How do you cover a protein surface where greasy side chains lie among charges and exposed backbone groups? Any polar atom that a binder buries loses its water and needs a new partner. That is the problem posed by our target, the 11 kDa light chain of flagellar outer arm dynein from Chlamydomonas reinhardtii.

Here is the target: MADEKEQQGEQGYQLQSQHFYKIITSYMPESFEQDAVQIALIAVDKYRQLKDIAFYIKHEYDKKYPGSGKATEGVYHCIVGKSFASAVSHETRQFIHMKVDTYHVILWKSKDTPFTPGGE

And here is our first baseline, a helical minibinder of 72 residues: SNAFLFEEGQLSEETVYDIADLIRAQVPHDPDNEEQYARVRRILRELLEIMGVDPKYIPAYIDLISDLIFNQ

Backbone model:
């Protein structure tokens, strides 16, 4: 019996399991990291345009992790593209750089305000 | 002079336009608001630093991309 029918190949199920992903660099707690990966897998499964994928990831992440930032903008930002240089800076920001299929995804938390000793 | 921003592999032209479109979609577009303009430039600086862009090119990329975001 092949199956289970509608579940055979439950297309949503198999498609999610068929996406390749790899975390390239991560500077965030492990649970935050795992959430970012899951949201990105859903986004790539649901949308085809970079703009829609990035917006979905940012929006869902802002909903799950609302910070103390601006109420209408959220505090996270996301870009998605096919050719990025390596992400290397991470000492002052929560961020993750991952690859999902052929897309590079960078998701990071903006600082609430710029801070320097002089504020200058 | 800015032509080398696309040639040297710092960021491709496609990446620059993609960044502009993606950032525009994620922040309010209010060019008359100086706070909004400054916020977009900070977001761009954060991103370019994360992407490892050579710091000497970051100001030029910020100017280029913010111009695409606000004057397009």
């Amino acid at each position: 019996m092949a199956d289970e029918k509608e579940q055979q190949g439950e297309q949503g199920y198999q498609l999610q399991s068929q996406h390749f992903y790899k975390i390239i660099t991560s500077y965030m707690p492990e649970s935050f990291e795992q959430d970012a990966v899951q949201i990105a897998l859903i986004a790539v499964d649901k949308y085809r345009q970079l703009k829609d994928i990035a917006f979905y990831i940012k929006h869902e992440y802002d909903k799950k992790y609302p910070g103390s930032g601006k109420a209408t903008e959220g505090v996270y930002h996301c870009i998605v593209g096919k050719s990025f240089a390596s992400a290397v800076s991470h000492e002052t920001r929560q961020f993750i750089h991952m690859k999902v299929d052929t897309y590079h995804v960078i998701l990071w938390k903006s600082k609430d305000t710029p801070f320097t000793p002089g504020g200058e | 002079s800015n032509a080398f921003l696309f040639e040297e592999g710092q960021l491709s032209e496609e990446t620059v336009y993609d960044i502009a479109d993606l950032i525009r979609a994620q922040v309010p577009h209010d060019p008359d608001n100086e706070e909004q303009y400054a916020r977009v430039r900070r977001i761009l600086r954060e991103l370019l630093e994360i992407m490892g862009v050579d710091p000497k090119y970051i100001p030029a990329y910020i100017d280029l991309i913010s111009d695409l975001i606000f004057n397009q």

Every structure and binding verdict here is computed, and none is measured.

Introduce L22Y and E49T into the binder, and what you get is a large decline in predicted binding. In the baseline, Leu22 nestles against target Leu50, Lys51, Ile79 and Val80, while Glu49 pairs with target Arg93. Tyrosine may be too bulky, and threonine has no charge, but the variant has no reliable docked structure to settle the matter.

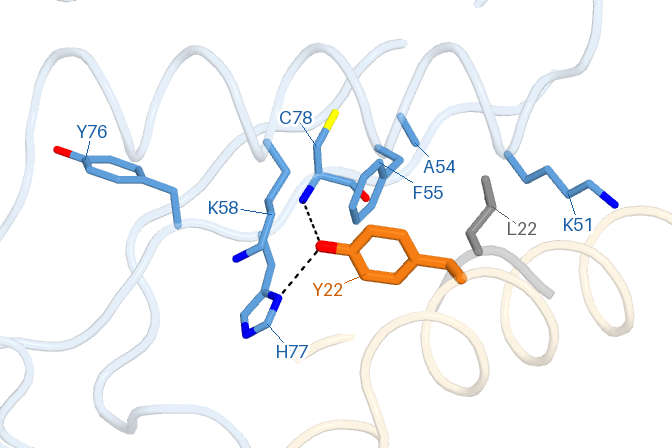
L22Y near target Lys51, Ala54 and Phe55, with the old side chain gray, the new one orange and target residues blue. Each close-up shows one of several predicted models, with close polar atoms joined by dashes; the description keeps to bonds found in a majority of the models.

I'd call I19Y with E46D a predicted loser for binding. Binder position 19 only grazes the target either way. The shorter Asp46 still holds target Arg93 and Trp108, but loses hydrogen bonds to Ser110 and the Lys111 backbone, and the binder shifts. Reduced reach is a plausible cause.

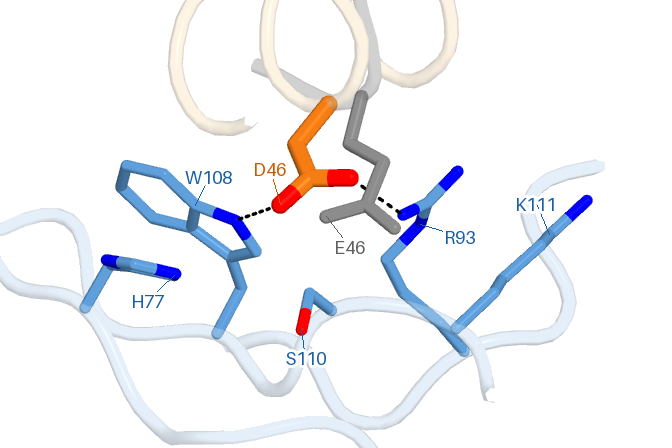
E46D beside target Arg93, Trp108, Ser110 and Lys111.

Against the baseline, the variant with A3K, R42V and I65L likely ties on binding. Binder positions 3 and 65 make no lasting contact, and Arg42 merely brushes target Pro114, so valine seems to give up little.

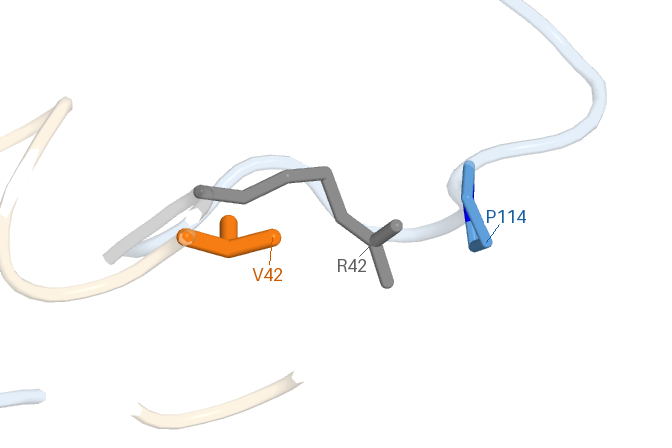
R42V beside target Pro114.

The variant with P28K and I43Q is classed, by prediction, as strongly affinity-reducing. Baseline Pro28 rests against target Glu73, and Ile43 against target His77. Losing a rigid loop residue or a nonpolar contact could each hurt, but no credible complex emerges to inspect.

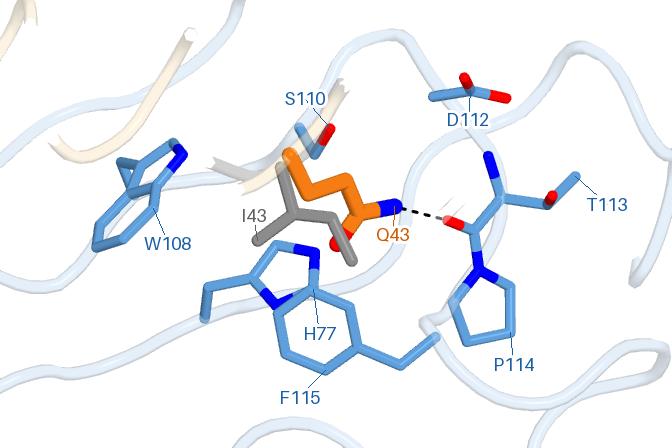
I43Q near target His77, Trp108 and Ser110.

When Q36K and I50V are introduced, the predicted complex is far weaker, with no dependable placement of the binder. Baseline Gln36 hardly reaches target Glu73, whereas Ile50 sits against target Arg93, Phe95 and Trp108. I suspect valine underfills that patch, though the added lysine may contribute.

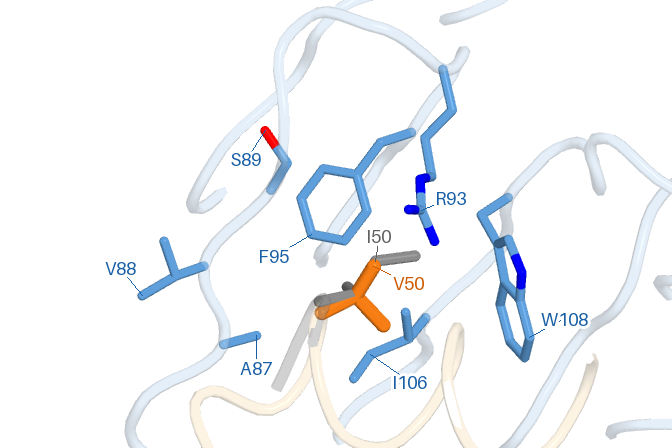
I50V facing target Arg93, Phe95 and Trp108.

Carrying E7S, V40T and L47I, the modelled complex appears more stable than the baseline. Binder positions 7 and 40 stay off the target, and Ile47 meets target Ile79 and Trp108 just as leucine does. Elsewhere, binder Ile19 gains target Phe84, while Glu46 loses its salt bridge. The contacts offer no clear explanation. All three mutations carry forward.

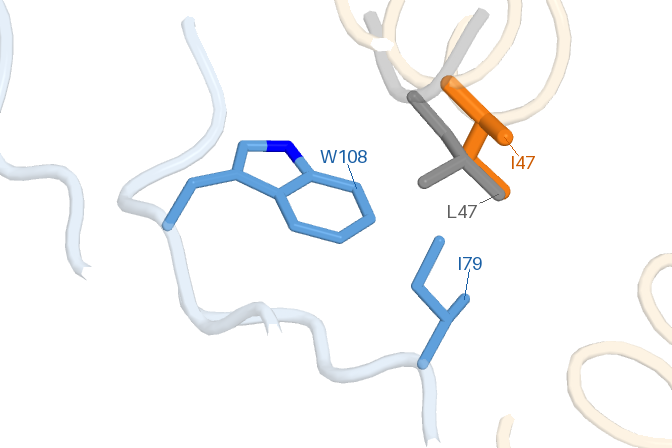
L47I against target Ile79 and Trp108.

Introduce F4Y and Q10G, and predicted binding declines. Neither position, in the first helix and a loop respectively, engages the target before or after. Yet binder Ile19 and Leu22 both lose target Phe84, suggesting an indirect effect, perhaps through glycine's flexibility.

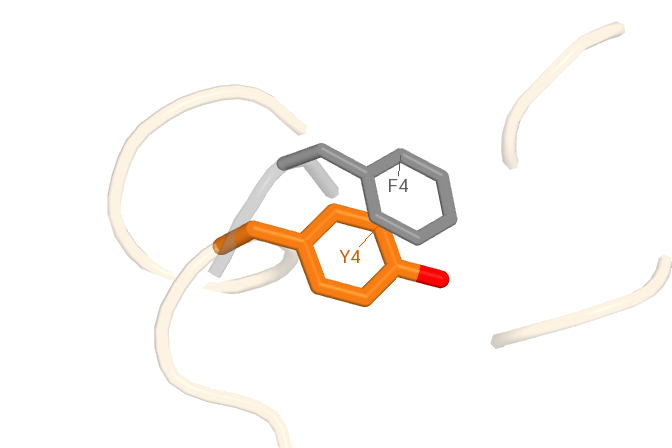
F4Y, with no target residue close enough to draw.

I'd call L22Q with Q36R a winner for predicted binding, and this becomes the baseline. On the binder's second helix, Gln22 keeps contact with target Leu50, Lys51 and Ile79, adds Ala54, and hydrogen-bonds to the Val80 backbone. Glutamine seems suited here, since its methylenes can pack while its amide satisfies the strand. Binder position 36 makes no lasting contact either way, so I lean toward Gln22 as the cause, without a variant that isolates it.

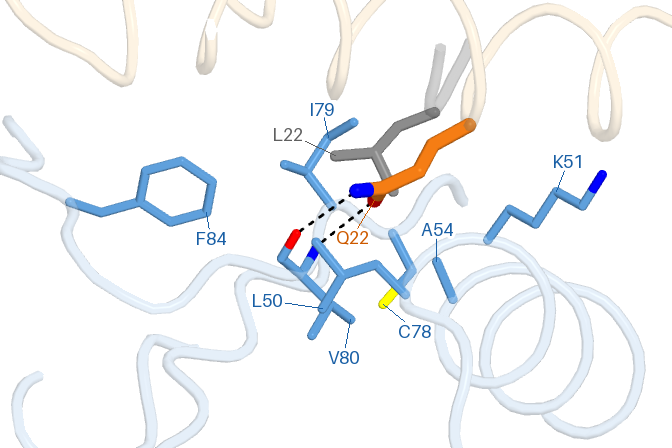
L22Q among target Leu50, Lys51, Ala54, Ile79 and Val80.

Against that baseline, the combination of E46F, M51Y and G52Y likely ties on binding. The binder shifts, and its Phe46 trades glutamate's polar network for packing against target Thr92, Phe95 and Trp108. Its Tyr51 keeps methionine's contact with target Phe84, and Tyr52 newly reaches target Ala85 through Ala87, hydrogen-bonding to the Ser86 backbone. Gains may offset losses, and the baseline stays.

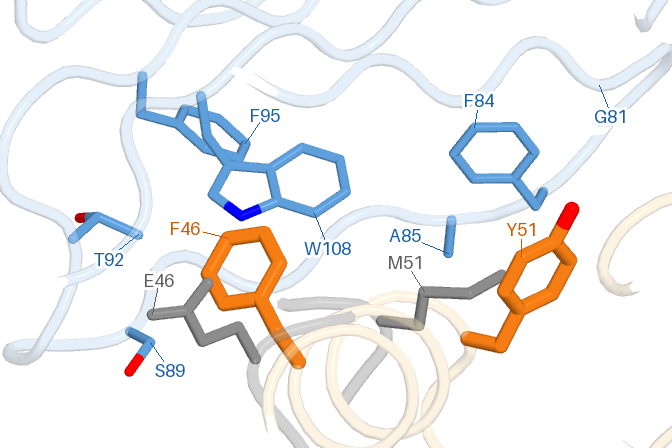
E46F and M51Y near target Phe84, Thr92, Phe95 and Trp108.

For I47L with F70L, the computed classification is slightly affinity-enhancing, and both are kept. The restored Leu47 adds target Ile106 to Ile79 and Trp108, while binder position 70 stays off the interface. Both isomers at 47 have now appeared in improved variants, so any preference may depend on context.

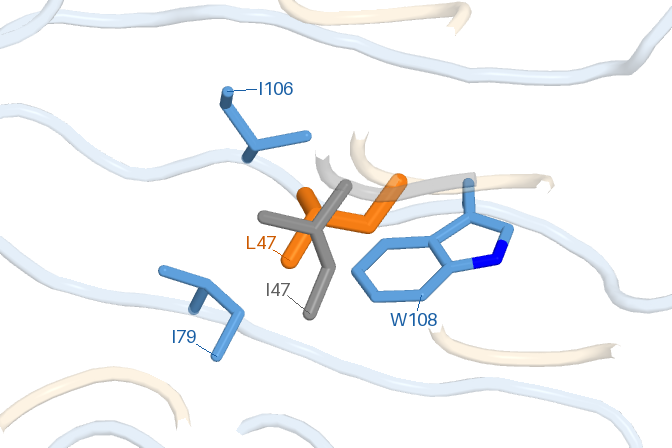
I47L against target Ile79, Ile106 and Trp108.

When D30N and L70F are introduced, predicted binding is essentially no different. Neither position holds the target before or after. Restoring Phe70 at no evident cost hints that Leu47 matters more in the previous variant, though D30N clouds the comparison.

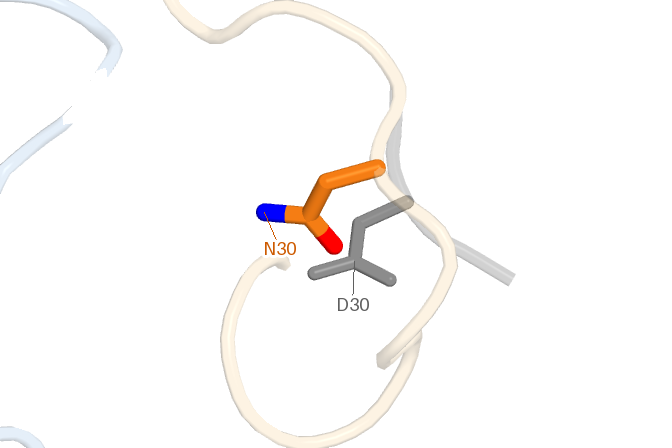
D30N, with no target residue near enough to show.

Carrying A3E and Y37R, the modelled complex appears about as stable as the baseline. Old and new side chains alike lack a steady target partner, so the added charges presumably face solvent.

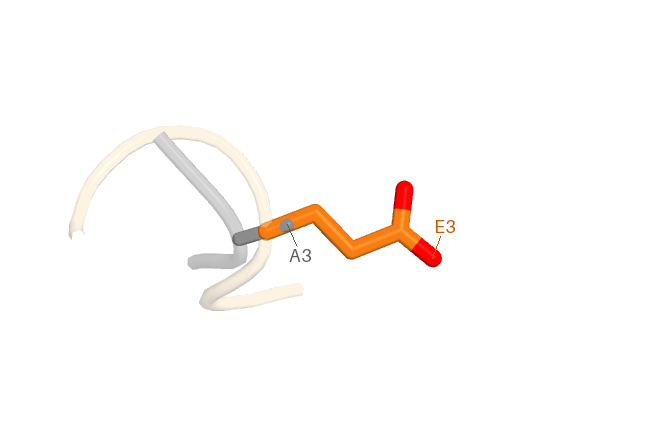
A3E, with no target residue within drawing range.

Introduce Q22W, Q26E and E35D, and you get a steep decline in predicted binding. Trp22 abandons target Leu50, Lys51, Ala54 and the Val80 backbone for Cys78 and Trp108. Glu26 keeps its hydrogen bond to target His77 but loses the one to the Cys78 backbone, possibly because a carboxylate cannot donate as an amide does. Binder position 35 remains peripheral. I infer that the glutamines fit this strand better than their replacements.

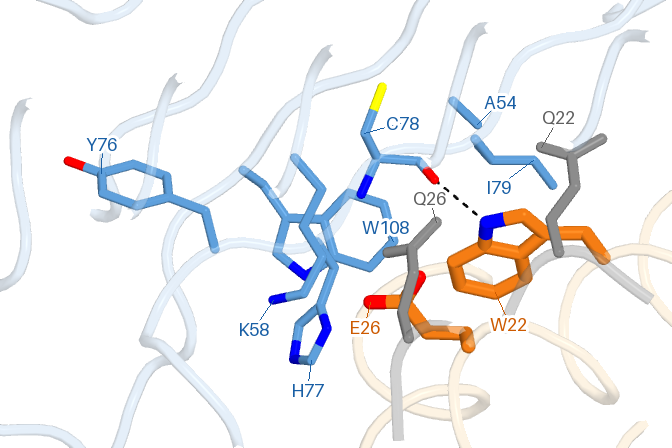
Q22W and Q26E near target His77, Cys78, Ile79 and Trp108.

I'd call R42K, E46Q and I50Y together a predicted loser for binding. Lys42 exchanges target Glu73 and Ser110 for a salt bridge to Asp112. Gln46 keeps its hydrogen bond to target Trp108 but, like aspartate earlier, loses those to Ser110 and Lys111. Tyr50 gains a hydrogen bond to target Arg93 and loses contact with Ile106. Any of these trades could be responsible.

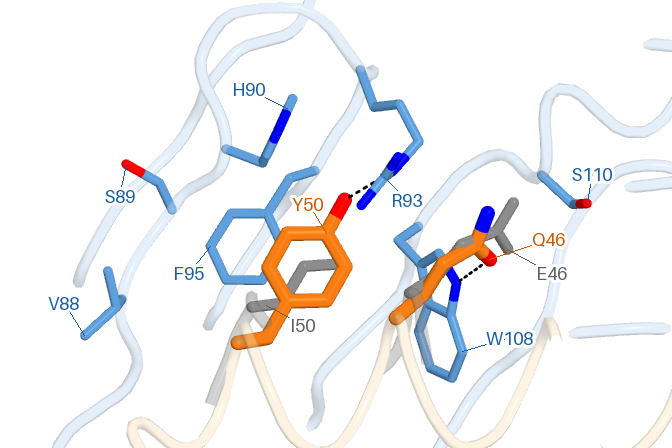
I50Y and E46Q near target Arg93, Phe95, Trp108 and Ser110.

The best design overall carries E7S, L22Q, Q36R, V40T and F70L, and is predicted to bind far better than the start: SNAFLFSEGQLSEETVYDIADQIRAQVPHDPDNEERYARTRRILRELLEIMGVDPKYIPAYIDLISDLILNQ

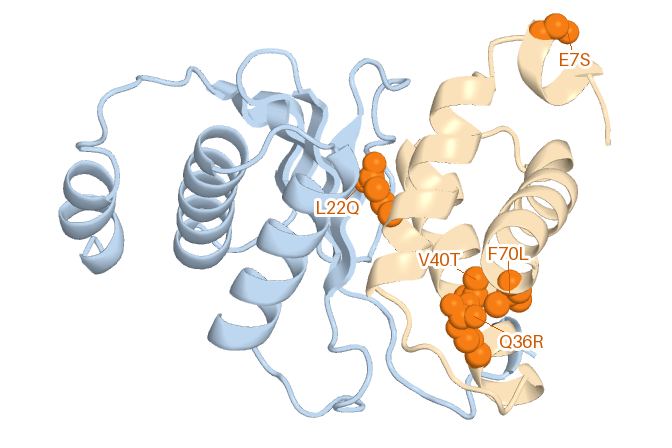
The whole final complex, with the target pale blue, the binder pale orange and side chains that differ from the start as orange spheres.

So what does this target want? On the binder's second helix, the predictions favor glutamines at 22 and 26, bonding to the target backbone at Val80 and Cys78, with isoleucines at 19 and 23 covering target Ile79.

On the third helix, they favor sizeable aliphatic side chains at 43, 47 and 50 around target Trp108, with Met51 against target Phe84. Charges border this core: binder Arg39 and Arg42 pair with target Glu73, and Glu49 with target Arg93. At binder position 46, glutamate reaches target Trp108, Ser110 and Lys111, although phenylalanine ties when accompanied by tyrosines at 51 and 52.

Remembering that these mutations come in groups, the predictions argue against large aromatics at 22, an acid at 26, glutamine at 43, aspartate or glutamine at 46, and valine or tyrosine at 50.